# Reading a minibinder interface on MraZ

An isoleucine ends the target chain, offering a binder both a greasy side chain and exposed backbone for hydrogen bonding. It belongs to the transcriptional regulator MraZ from a Nitrospirota bacterium, at a site where hydrophobic helix faces meet charged loops.

Target sequence: MSRFTGKYYYSIDPKGRVMVPSAFRDVIREHYGTKLIVTVAPVDRCLHLYPHEEWESLLEKVSVLPKSHRSMKLFLRTVVGSAVETEIDKQGRVLVPSSLRTDGDLKGELVIVGVLEKIEIWDKDLWDKATDLTAVDAEGYEEDLSGFGI

Starting minibinder, 94 residues: QSLLEQAIAEARKLLRAQGPEDRAELKQLLELLESIEENGEDNMSDEDIESLQTAARKVASSSKSGSIDYEFLFLLVAMILEDAREARRRRAAQ

A model of the two together, with the target as the first chain:
Amino acid sequence: MSRFTGKYYYSIDPKGRVMVPSAFRDVIREHYGTKLIVTVAPVDRCLHLYPHEEWESLLEKVSVLPKSHRSMKLFLRTVVGSAVETEIDKQGRVLVPSSLRTDGDLKGELVIVGVLEKIEIWDKDLWDKATDLTAVDAEGYEEDLSGFGI
Amino acid sequence: QSLLEQAIAEARKLLRAQGPEDRAELKQLLELLESIEENGEDNMSDEDIESLQTAARKVASSSKSGSIDYEFLFLLVAMILEDAREARRRRAAQ
């Protein structure tokens, strides 16, 4: 139903604040409450920003799965364990804590991209490397999934 | 509902969300999951394990240019592969 789409270019400010595109703020305002969740992505070196409701939906799906698998333990320790609540401020920005800025290598220039139910926040250089189709090959995508144990 | 049934349900959901041009790799993964379910997940061969791993990796590669999030599906597939590899180890130890 709710859909984040589109790619936008912004910079992170010295305090760690990141603009949420007005199109994404409109989706949030129309379909969600004011709480958001920011955390690390499990595969790519980027951050994920969820509406709280979408985060809770993910947690509900995960909560009924077995907890003994290595991939589940890794998901819980990294994705769930790094999650921080945040909100969009009056100027349309979210605060990214310093630990998450380090995790995502957020240095200055960013790509903010909608991926349907959530938003991704990428370092510009890492985005360019990850989306350079001339550099993506069989060896590349094997490395992308190694964190899941696939 | 088993991990395999959940993975099939998730793959079907994601397939409905994609446009027609972006569906080949996910459709291939879904067809493989359905075949494994039909044959019985306890009967996964070494070839099934390799094929599932390869199909998941192809979806991951193709998803970098799209806007669909596959992370829950990948978690389910990873758990299925862990179970299959454990079962293979147990049979080899007997």

All structures and binding effects described here are computed predictions, not measurements.

Binder helix 4 lies across target Leu65, Met72 and Phe75, while helix 3 meets the target's tail, which ends in Ile150. Each candidate is made from the current lead, initially the starting design, and compared with it.

## Helix 4 and the target's tail

The first candidate carries L75M/L81A/E82R, and predicted affinity decreases sharply. In the current lead, binder Leu75 rests against target Met72 and Phe75, Leu81 touches target Ile150, and Glu82 hydrogen-bonds to the backbone of target Arg70 and Ser71. The candidate cannot be placed reliably. Arginine probably suits those backbone groups poorly, though any of the edits could contribute.

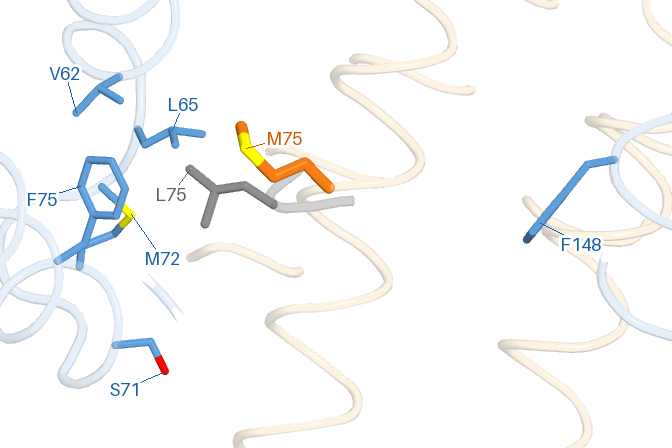
L75M near target Ser71, Met72 and Phe75, with the old side chain gray, the new one orange and target residues blue. Here and below, any dashes link polar atoms that lie close in one sampled model; the text follows the consensus of the predictions, so the two can differ.

With K13Y/R57M/K64M, predicted affinity is essentially unchanged, and the edits are not kept. The binder gives up salt bridges to target Glu142 and Asp144 but sheds a like charge near target Lys61, and Met57 still lies against the tail. These effects may cancel, or each may be small.

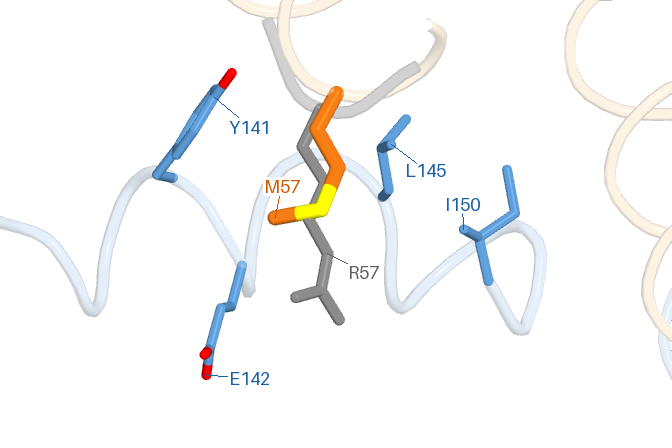
R57M beside target Tyr141, Glu142, Leu145 and Ile150.

R57H/E71K/E82M brings a large decrease in predicted affinity, with no dependable pose. Binder Glu71 pairs with target Lys118 in the current lead, so lysine there could be repelled. Methionine also lacks the carboxylate that binder Glu82 uses for hydrogen bonding.

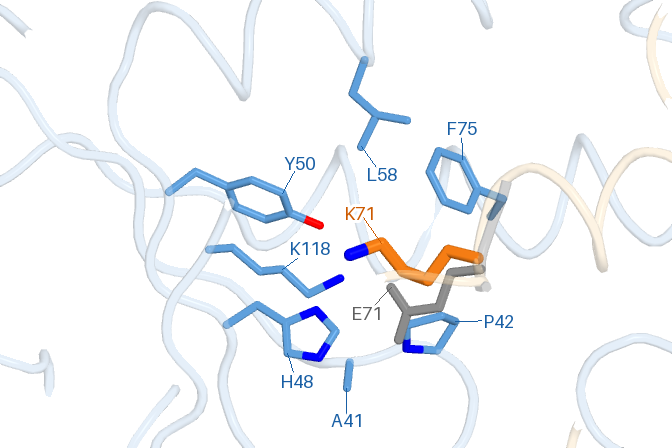
E71K overlaid on the earlier pose, near target Pro42, Tyr50 and Lys118.

Predicted affinity holds steady for R57A/A60G/R85K, and the current lead stays. The shortened helix 3 side chains lose most of their contact with the tail, including the salt bridge to target Glu142. Binder Arg57 thus appears to matter less than its contacts suggest.

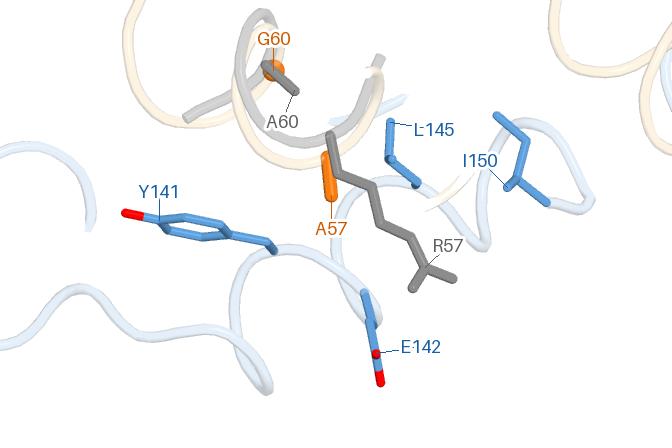
R57A/A60G facing target Tyr141, Glu142 and Leu145.

## The hydrophobic centre and its borders

For L32R/E71F/L76I, predicted affinity increases, and this candidate becomes the current lead. Binder position 71 trades its salt bridge to target Lys118 for packing that extends from target Pro42 to Val43, Phe75 and Phe148. Binder Ile76 keeps the contact with target Leu65, and Arg32 is off the interface. An aromatic ring in nonpolar surroundings is a plausible explanation, although E71F is not tested alone.

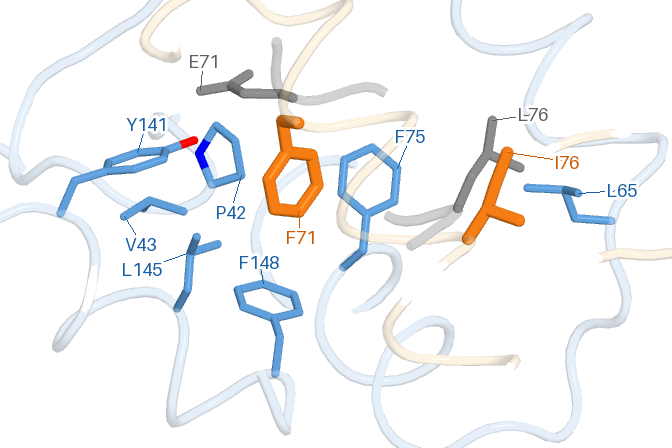
E71F/L76I among target Pro42, Val43, Leu65, Phe75 and Phe148.

A56L/A60M/M79L decreases predicted affinity steeply. On helix 4, Leu79 retains methionine's contacts with target Leu65, His69 and Met72 but misses Pro66. On helix 3, Met60 meets target Val43, where alanine met Tyr141. Branching at 79 or extra bulk on helix 3 may spoil the fit, but these modest changes do not explain so large a loss.

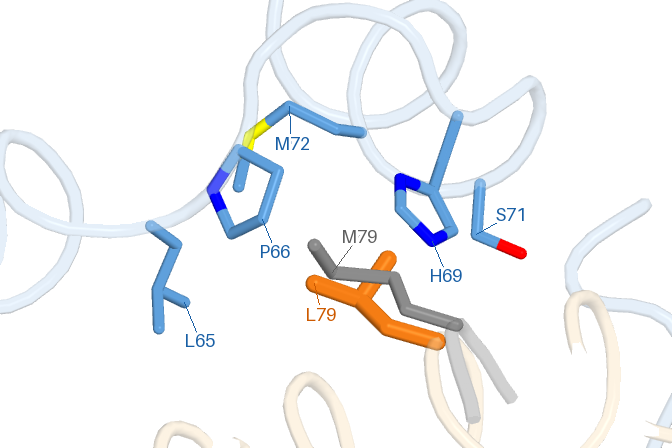
M79L against target Leu65, Pro66, His69 and Met72.

Next comes A56L/L81F/R85Q, for which predicted affinity decreases. Binder Leu56 reaches target Leu145 and Phe81 reaches target Ile150, yet hydrogen bonds from binder positions 53 and 85 to the tail's backbone disappear. The larger side chains may crowd the tail.

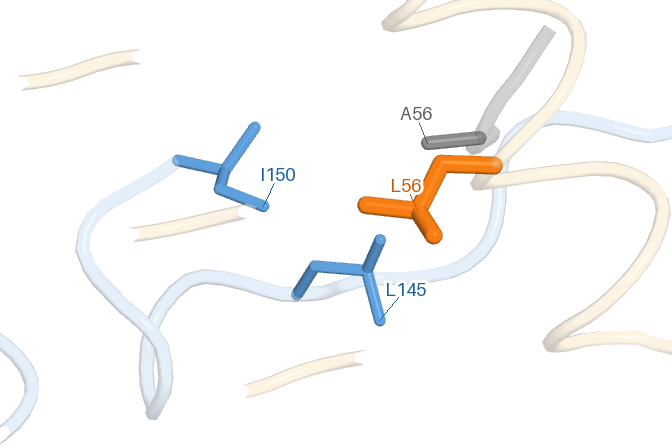
A56L near target Leu145 and Ile150.

Under F74Y/L81N/E82L, predicted affinity decreases greatly, and no convincing complex emerges. Leucine cannot reproduce the hydrogen bonds of binder Glu82. The other edits add polar groups beside the tail's hydrophobic residues, which may compound the problem.

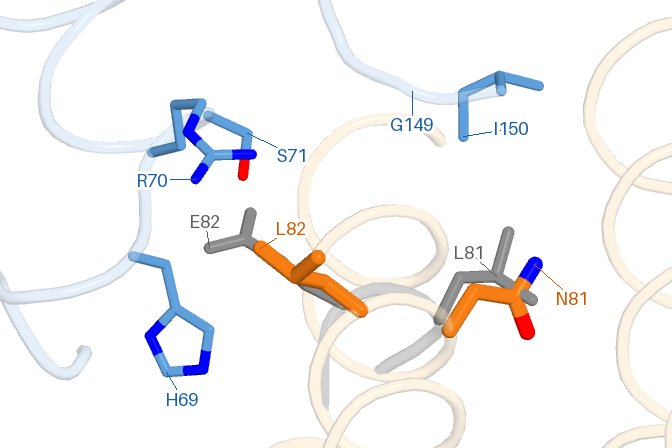
E82L/L81N overlaid on the earlier pose, with target His69, Arg70, Ser71 and Ile150.

E10S/S65G/I68T leaves predicted affinity about level and is not carried forward. At the start of helix 4, Thr68 still touches target Leu58 and now hydrogen-bonds to target Glu117 and Lys118, where isoleucine only packed. This border seems to accept either chemistry.

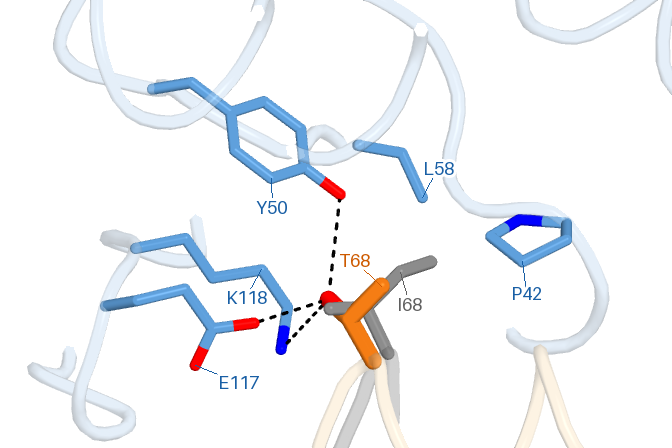
I68T beside target Leu58, Glu117 and Lys118.

F71H/V77I/E82A produces a large decrease in predicted affinity. Binder His71 keeps target Pro42 and Phe148 but loses Val43 and Phe75, while binder Ala82 loses all the glutamate's contacts. Binder position 77 only grazes the target in either form. Weaker packing and missing hydrogen bonds probably share the blame.

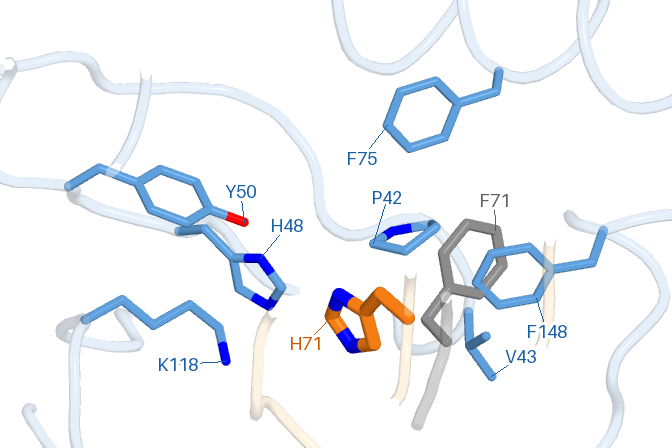
F71H among target Pro42, Val43, Phe75 and Phe148.

With D46E/F72V/A92E, predicted affinity increases, making this the current lead. Binder Phe72 touched target Lys61, Val62 and Leu65, whereas valine reaches only Lys61. Meanwhile binder Ile68 gains target Glu54, and binder Leu75 gains target Phe148. A smaller residue may let helix 4 settle better. Neither new glutamate makes a lasting contact, but their contribution cannot be excluded.

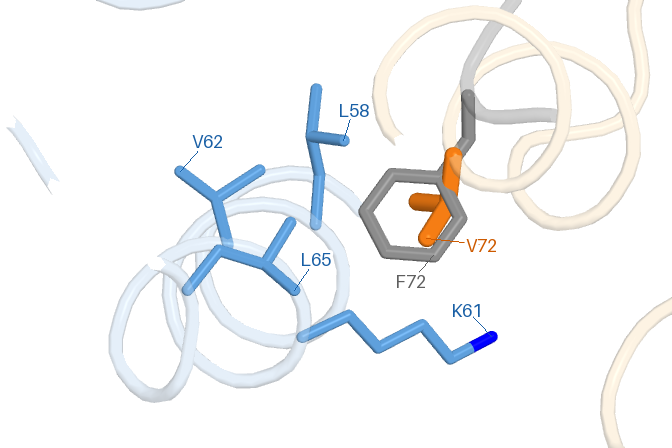
F72V facing target Leu58, Lys61, Val62 and Leu65.

Q6W/F71S/F74Y sharply decreases predicted affinity. Binder Ser71 gives up the ring's packing against target Pro42, Phe75 and Phe148, and the binder shifts. New contacts from binder Trp6 to target Val64 and Leu65, and from Tyr74 to target Val43, do not compensate. This again suggests that position 71 benefits from hydrophobic bulk.

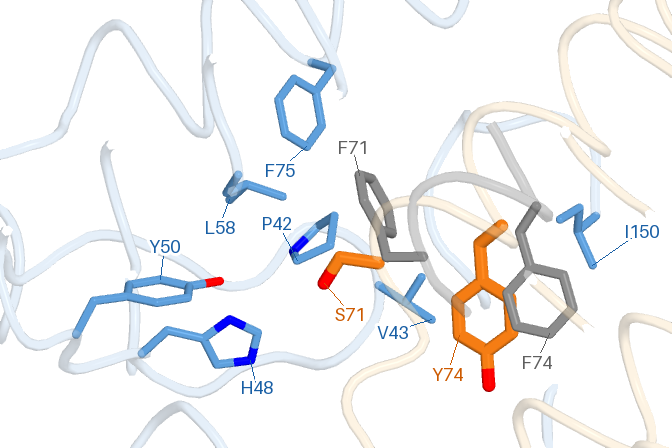
F71S/F74Y near target Pro42, Val43, Tyr50 and Phe75.

For K64R/L75K/E82V, predicted affinity decreases heavily and the binder's placement becomes uncertain. Lysine puts a charge where binder Leu75 meets target Met72 and Phe148, and valine removes the hydrogen-bonding group at 82. Either seems more damaging than the edit at binder Lys64, which has no stable partner in the current lead.

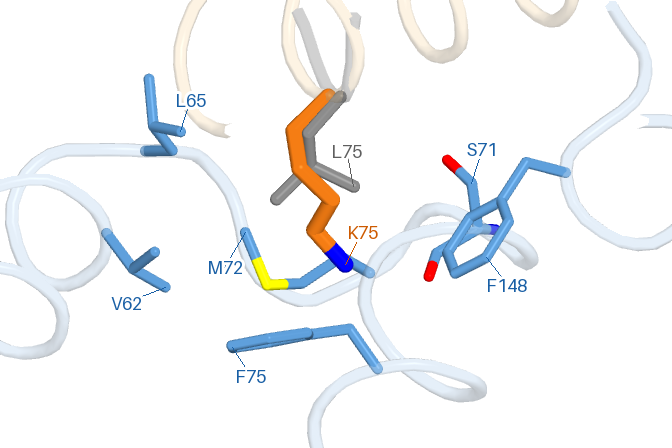
L75K overlaid on the earlier pose, near target Ser71, Met72 and Phe148.

## The target's loops and the helices beside them

L15E/Q18S/Q53R gives a decrease in predicted affinity. Binder Gln53 packs against target Ile150 and hydrogen-bonds to its backbone, whereas arginine merely brushes target Glu143, Asp144 and Phe148. The pose moves, and binder Phe71 loses target Pro42. Since binder positions 15 and 18 lie off the interface, arginine may drive the rearrangement.

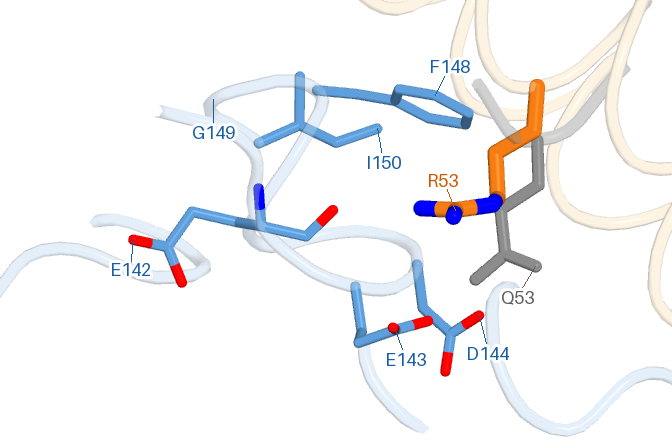
Q53R beside target Glu143, Asp144, Phe148 and Ile150.

When the edits are I76L/M79F/R85L, predicted affinity decreases steeply, leaving no trustworthy pose. Binder Leu76 simply restores the starting residue, and Leu85 cannot hydrogen-bond to target Gly149 as arginine does. A rigid ring may fit poorly where flexible binder Met79 lies among target Leu65, His69 and Met72.

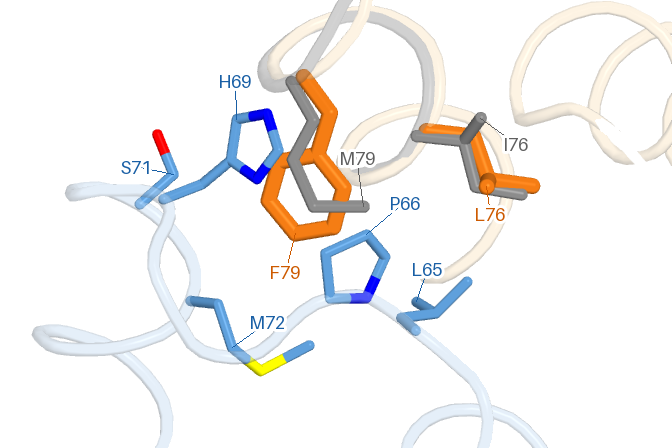
M79F/I76L overlaid on the earlier pose, with target Leu65, Pro66, His69 and Met72.

The candidate D69L/M79Q/L81I shows a large decrease in predicted affinity and cannot be positioned with confidence. Binder Asp69 is no longer there to pair with target Lys61, glutamine brings an amide into methionine's largely nonpolar niche, and isoleucine changes the shape presented to target Ile150. Their effects cannot be separated.

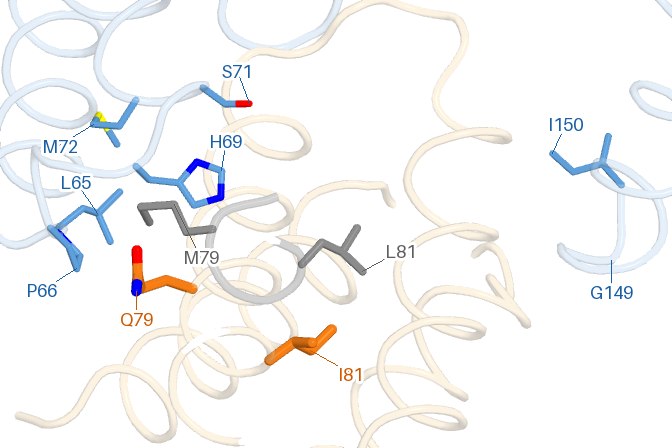
M79Q/L81I overlaid on the earlier pose, near target Leu65, Met72 and Ile150.

After S61G/G66Q/R85E, predicted affinity barely moves, so the current lead stands. In the binder's loop, Gln66 keeps the backbone hydrogen bond to target Lys118 and adds packing against target Val115. Binder positions 53 and 85 lose their hydrogen bonds to the tail, which suggests that these bonds are dispensable or readily offset.

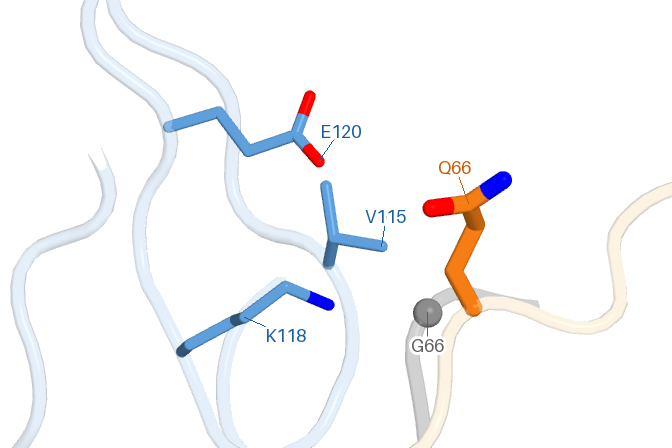
G66Q beside target Val115, Lys118 and Glu120.

With L3Y/V72E/L75I, predicted affinity decreases greatly, and no reliable complex is found. In the current lead, binder Leu3 touches target Pro66 and Val72 touches target Lys61. Glutamate could pair with that lysine, but would also sit near target Leu58 and Val62. Isoleucine at 75 branches closer to the backbone than leucine and may fit less well.

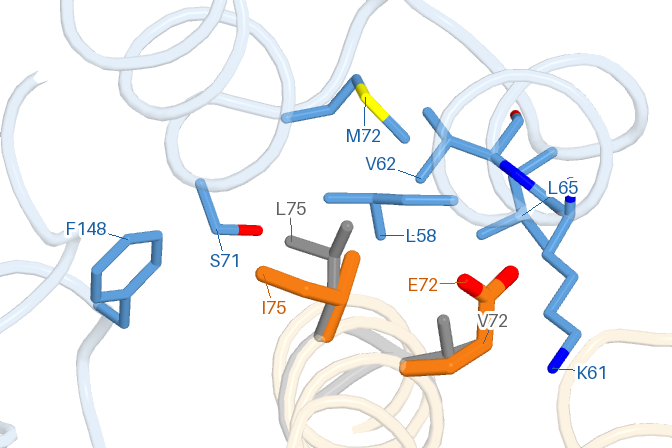
L75I/V72E overlaid on the earlier pose, with target Leu58, Lys61, Met72 and Phe148.

## The interface as a whole

The best design combines L32R/E71F/L76I with D46E/F72V/A92E, and its predicted affinity is far above that of the start.

Final sequence: QSLLEQAIAEARKLLRAQGPEDRAELKQLLERLESIEENGEDNMSEEDIESLQTAARKVASSSKSGSIDYFVLFLIVAMILEDAREARRRREAQ

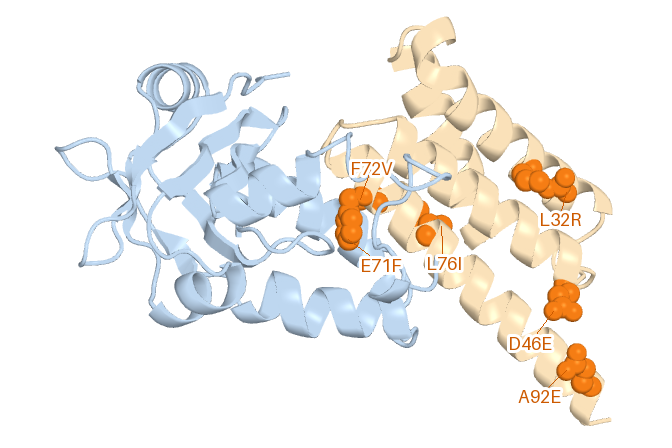
The final complex, with the target pale blue, the binder pale orange and side chains that differ from the start as orange spheres.

The predictions favor an interface carried by binder helix 4, although grouped edits make each preference an inference. They point to phenylalanine at 71 against target Pro42, Phe75 and Phe148, leucine at 75 against target Met72, and methionine at 79 beside target Leu65 and His69. A small hydrophobic residue suits 72, with isoleucine at 76 and leucine at 81 completing the packing. Glutamate at 82 supplies hydrogen bonds to target Arg70 and Ser71, and every candidate replacing it fares far worse.

Binder positions 57, 64, 66, 68 and 85 appear more forgiving. The predictions argue against small or polar residues at 71, charge or altered shape at 75 and 79, added bulk on helix 3 facing the target's tail, and loss of the carboxylate at 82.